User: What surface does this minibinder cover on its target, a class I SAM-dependent methyltransferase from Streptomyces?

Target: MTAGFYERPDVAQWLSRLPVFAGERLLLEALGDGRQRVAVDVGAGAGRLRPTLRAAGWIYRAADPSAAQIERLLLDQPDAEAVVADGSDLPWADGSAELALLAFHVLEAIRPRARRLATLREVRRILKPGGVLLLSHHRRWRYHPAKQVCHWIADGRGGADFGDLVLRGRTRTGGVRVDHLPMHILGGAELRGMARACGFRPVGRVPLKAADGRLTRLLARDVLCRWEAV

Starting binder: GLDELFRGMTPEELARLMLRAIPELERFGDVMDRAPWDDSEEIRREVRRQRERPPEILAVAIILDRLWREFDRQNPDNPAFQSPFIFDD

Reply: Two binder helices cover a largely nonpolar stretch around target W141, P145 and W152, extending to L219. The binder's tail runs along target residues 167 to 172. All structures here are computed, and every change in binding is a model's estimate, not a measurement.

User: What happens in the first step, with binder mutations A15E and I22V?

Reply: The pair is predicted to impair binding, so the start remains the running best. Binder E15 rests against target L215 as alanine did, while position 22 only grazes the target either way. A charge beside leucine may be unfavorable, though the two mutations are not separated.

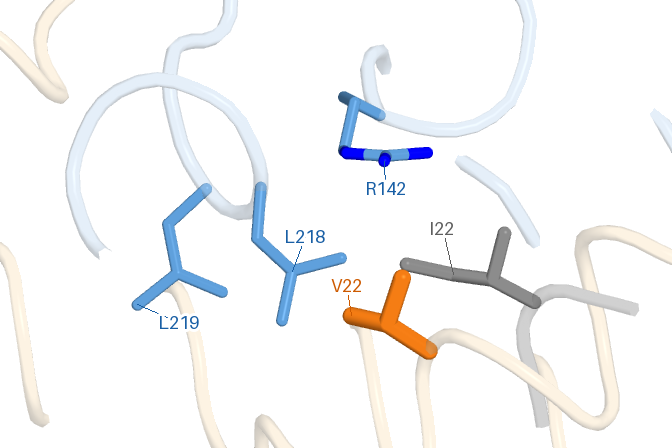
I22V near target R142, L218 and L219, with the old side chain gray, the new one orange and target residues blue. Here and below, any dashes link polar atoms that lie close in one sampled model; a bond that most other predictions lack is treated as absent in the text.

User: What about L19K with F87W?

Reply: Predicted binding is about the same, and neither is kept. Binder W87 retains the contacts with target Y143, H144 and L167, hydrogen bonds to the first two, and reaches K147, L165 and M183. Binder K19 holds target L218 but loses L219. A gain and a loss may cancel, or both may matter little.

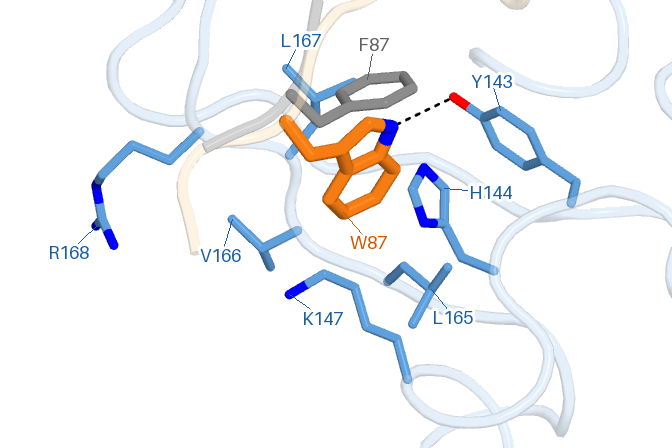
F87W among target Y143, H144, K147 and L165 to R168.

User: And W37V with Q82E?

Reply: The model sees little change in binding, so the start stands. Binder W37 lies against target L117, G193, M194 and A197, whereas valine meets only R113. Binder E82 preserves glutamine's contacts with target R172 and K209. This suggests that the tryptophan's patch is dispensable.

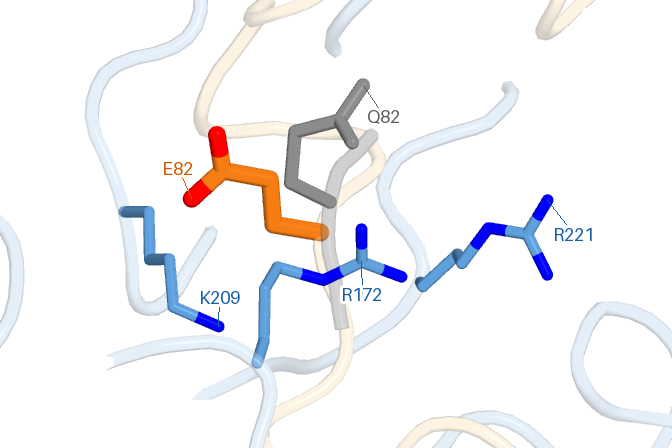
Q82E beside target R172, K209 and R221.

User: How do L25E and L58K fare?

Reply: That design is far less likely to bind, by the model, and is dropped. Binder position 25 still meets target W141, now with an acid. At binder position 58, lysine keeps target C150 but trades V149 for I153. Both put charge against nonpolar surface, where shedding water is probably costly.

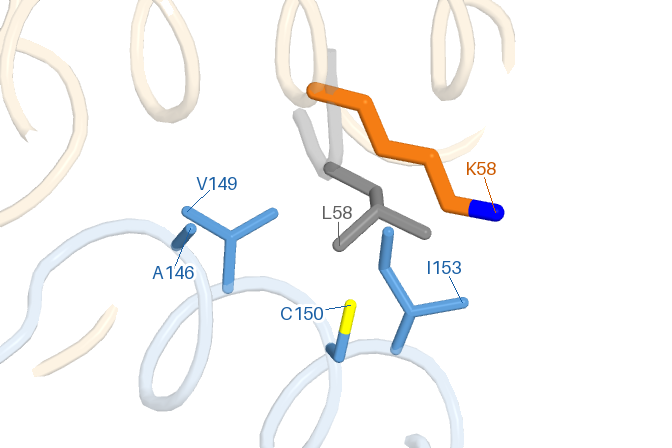
L58K beside target A146, V149, C150 and I153.

User: What comes of I22V with F81Y?

Reply: Predicted binding holds roughly level, and the running best is unchanged. Binder V22 loses a faint contact with target L219, while binder Y81 keeps target L219 and A220 but leaves T216. Since I22V is tolerated here, A15E becomes the likelier cause of the first step's setback.

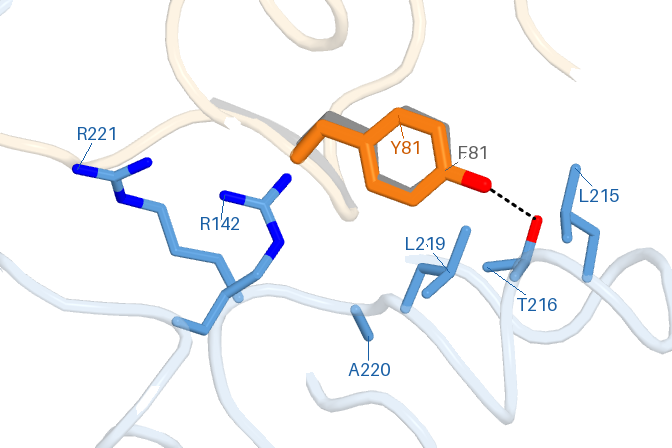
F81Y near target L215, T216, L219 and A220.

User: What do P11D and F28P do?

Reply: They are predicted to impair binding severely and are discarded. Binder position 11 has no lasting target contact in either form. Binder F28 nestles among target W141, W152 and F162, and proline loses that whole aromatic cluster. Proline can also disrupt a helix, making F28P the more plausible cause.

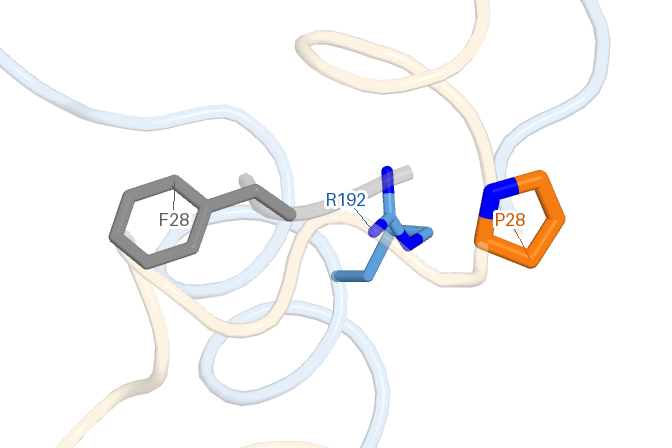
F28P, with the old binder laid onto the new pose and target R192 drawn.

User: What about P36A with S83P?

Reply: This pair is predicted to improve binding and gives the new running best. Binder P83 replaces serine's hydrogen bond to target Y143 with packing against Y143, R172 and R221, keeping its backbone bond to R172. Binder A36 only brushes target R113, where proline sat more closely. Proline at 83 may steady the tail in its bound shape, but the credit belongs to the pair.

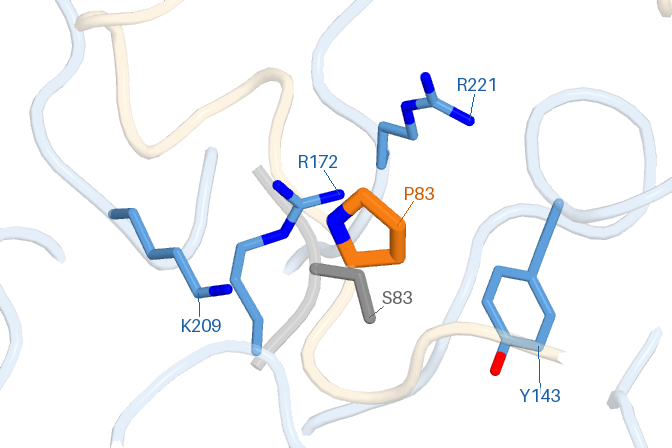
S83P among target Y143, R172, K209 and R221.

User: On that background, how do A15V and D88Q fare?

Reply: The model makes this design less likely to bind, so it is set aside. Binder V15 settles against target L219, which alanine only grazed. Binder Q88 still touches target R168 but loses aspartate's backbone hydrogen bond there and its salt bridge to target R177. Removing the charge may loosen the tail's end.

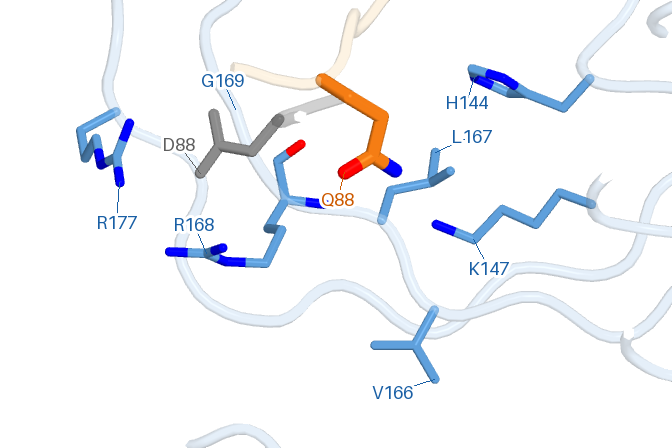
D88Q near target K147, R168 and R177.

User: And A15V with F71L?

Reply: Binding is predicted to stay about the same, and neither is carried forward. Binder V15 again meets target L219, while shortening binder F71 to leucine loses contact with that residue. A15V appears tolerable here, which points toward D88Q as the previous step's liability.

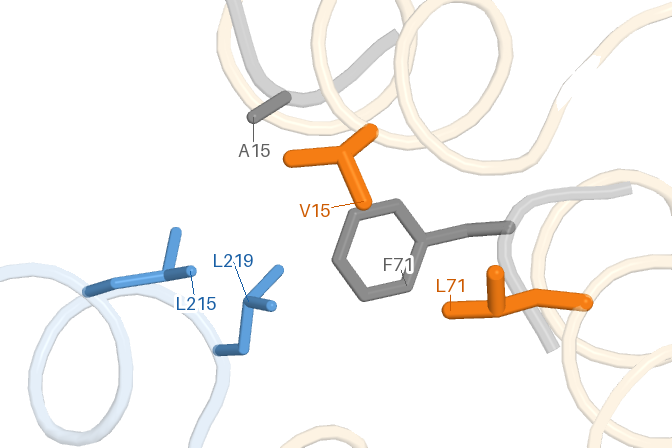
A15V and F71L near target L215 and L219.

User: What happens with P54A and P84D?

Reply: The design is more likely to bind, by the model, and becomes the running best. Binder A54 adds target W152 to proline's contact with I153, and binder Q50 and I57 also reach that tryptophan. Binder D84 keeps the backbone bond to target R172 and gains a salt bridge to K209, despite the nearby target acid D222. Closer helix packing, the new charge pair or both could explain it.

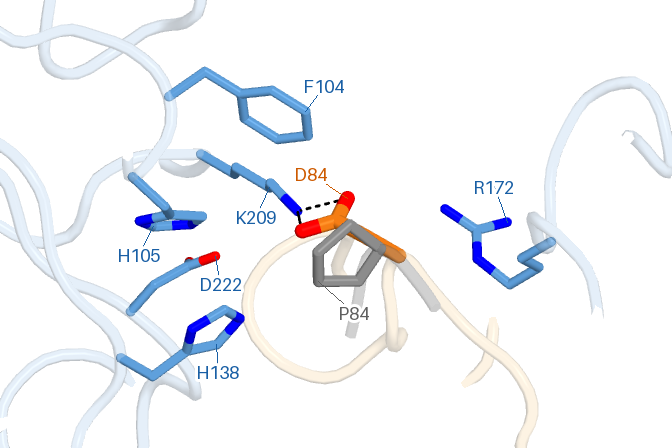
P84D among target F104, H138, R172, K209 and D222.

User: What about I86T with F87N?

Reply: Predicted binding hardly moves, so the running best stays. Binder T86 gives up isoleucine's packing against target R170 and R172 but keeps the backbone pairing with R170 and adds a hydrogen bond there. Binder N87 retains target H144 and K147 while losing Y143 and L167. This stretch may depend more on its backbone than on nonpolar side chains.

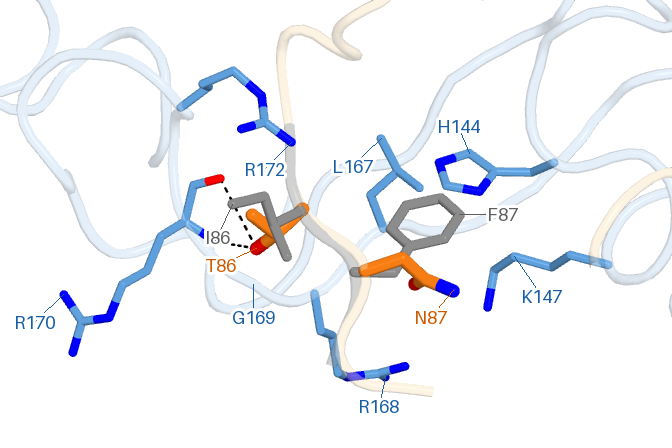
I86T and F87N alongside target H144, K147, L167, R170 and R172.

User: How do E26D and A61G turn out?

Reply: They are predicted to impair binding greatly and are not kept. Binder D26 forms a salt bridge to target R142, where glutamate only skimmed W141. Binder A61 fits against target P145, A146 and V149, a surface glycine hardly reaches. Glycine removes a snug methyl group and favors helices less, which may outweigh the new bridge.

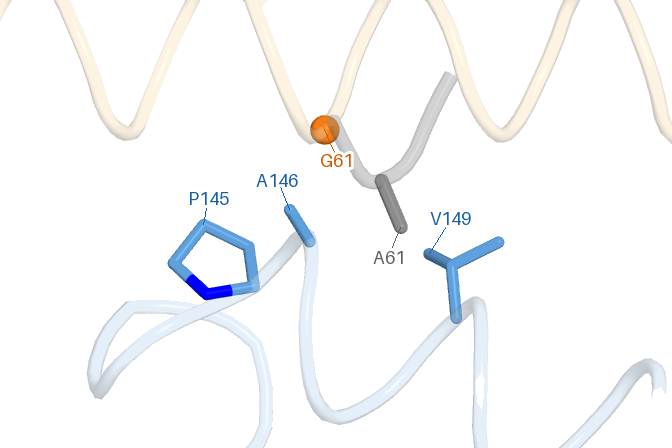
A61G facing target P145, A146 and V149.

User: And L19K with M32F?

Reply: This variant is less likely to bind, by the model, and is dropped. Binder K19 again loses target L219, while binder F32 touches target W152 and F162 just as methionine did. L19K appeared earlier in a neutral pair, so the rigid ring may fit less well, though its own contacts do not explain the decline.

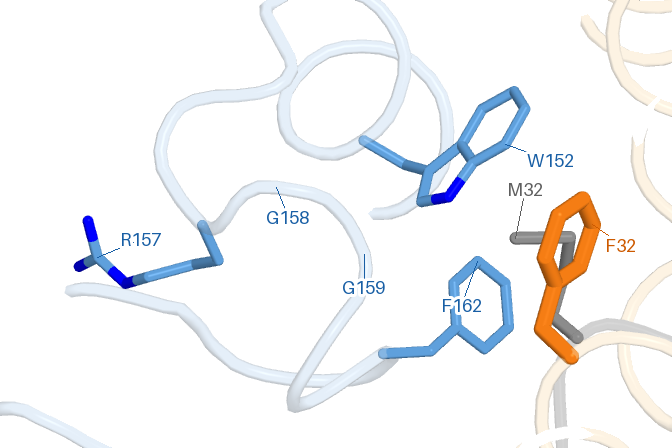
M32F near target W152, R157 and F162.

User: What comes of W68F with F71L?

Reply: Together they are predicted to improve binding, and both join the running best. Binder F68 keeps target R142 and L219, gives up W141 and P145, and gains R221. Binder position 71 stays on target L219, and binder D72 switches its salt bridge from target R221 to R172. Smaller side chains may let the helix settle differently. F71L's earlier neutral pairing hints at W68F, but the background has changed since.

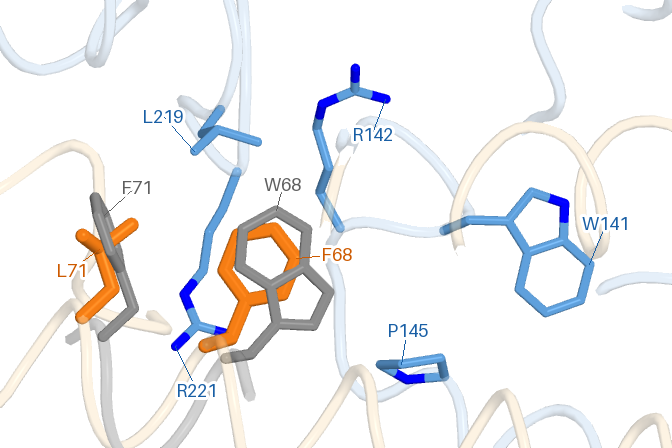
W68F and F71L near target W141, R142, P145, L219 and R221.

User: What do I22Q and L25V do?

Reply: The model rates this design far less likely to bind, and it is discarded. Binder Q22 loses isoleucine's contact with target R142, and binder E26 loses its salt bridge there. Binder V25 still touches target W141 but lacks leucine's backbone hydrogen bond to it. Both steps that replace L25 fare badly, suggesting leucine suits this spot, although neither changes it alone.

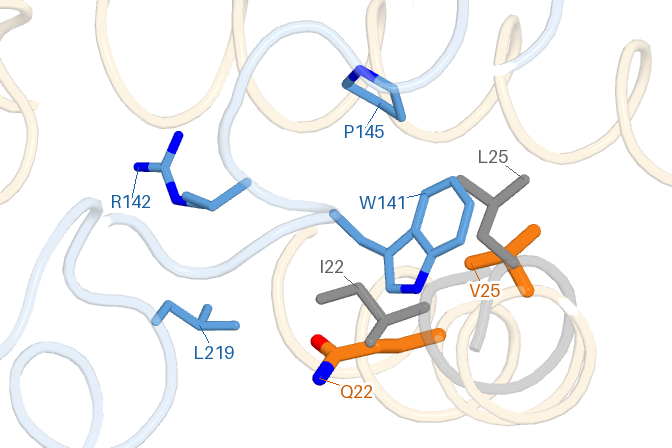
I22Q and L25V near target W141, R142, P145 and L219.

User: How about A80D with F85I?

Reply: The pair is predicted to impair binding, so neither is retained. Binder D80 keeps alanine's contacts and adds hydrogen bonds to the target backbone at K209 and A210, but sits near the like charge of target D222. Binder F85 fills a pocket of target F5, W14, L167, T171, V178, L181 and M183, of which isoleucine reaches only V178. An underfilled pocket is a likely cost, and repulsion may add to it.

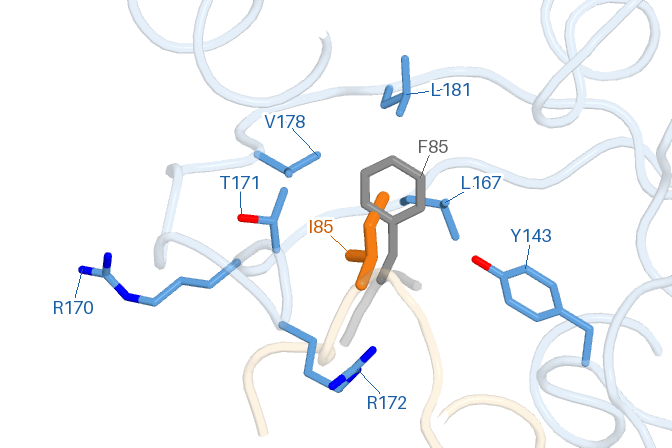
F85I among target L167, T171, V178 and L181.

User: And L64W with F87Y?

Reply: They are predicted to impair binding sharply, leaving the running best in place. Binder W64 keeps leucine's contacts with target W141 and P145 and adds a hydrogen bond to the W141 backbone, but salt bridges to target R142 and R172 disappear. Binder Y87 trades target K147 and L165 for Y143. Position 87 tolerates other replacements in earlier pairs, so crowding at 64 is the likelier explanation.

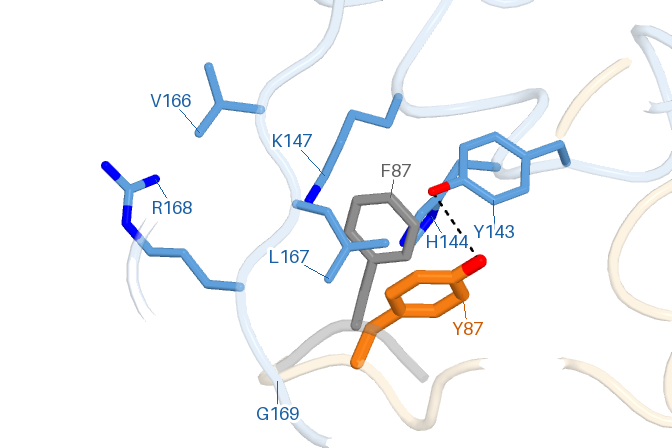
F87Y beside target Y143, H144, K147 and L167.

User: Which design is best overall?

Reply: The one carrying P36A, P54A, W68F, F71L, S83P and P84D. By the model, it is far more likely to bind than the start, and its interface is predicted with confidence.

Final binder: GLDELFRGMTPEELARLMLRAIPELERFGDVMDRAAWDDSEEIRREVRRQRERAPEILAVAIILDRLFRELDRQNPDNPAFQPDFIFDD

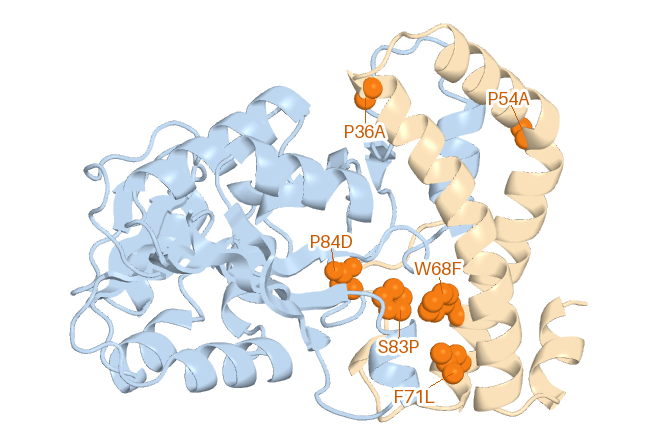
The final complex, with the target pale blue, the binder pale orange and side chains that differ from the start as orange spheres.

User: What does this target want from a binder?

Reply: The predictions favor closely fitted nonpolar side chains on the binder's helices: L25 and L64 against target W141, F28 and M32 against target W152 and F162, and L58 and A61 along target V149. They also favor binder F68 and L71 together beside target L219.

In the tail, they favor proline at 83, aspartate at 84, a pocket-filling aromatic at 85 and an acid at 88 facing target R177, with backbone hydrogen bonds to target R168, R170 and R172. The gains at 83 and 84 are shared with alanines at 36 and 54, respectively. Binder positions 37, 86 and 87 appear more permissive.

Because the mutations come in pairs, each preference is an inference. On that basis, the predictions argue against charge at binder positions 15, 25 and 58, proline at 28, glycine at 61, extra bulk at 32 or 64, and smaller side chains at 25 or 85.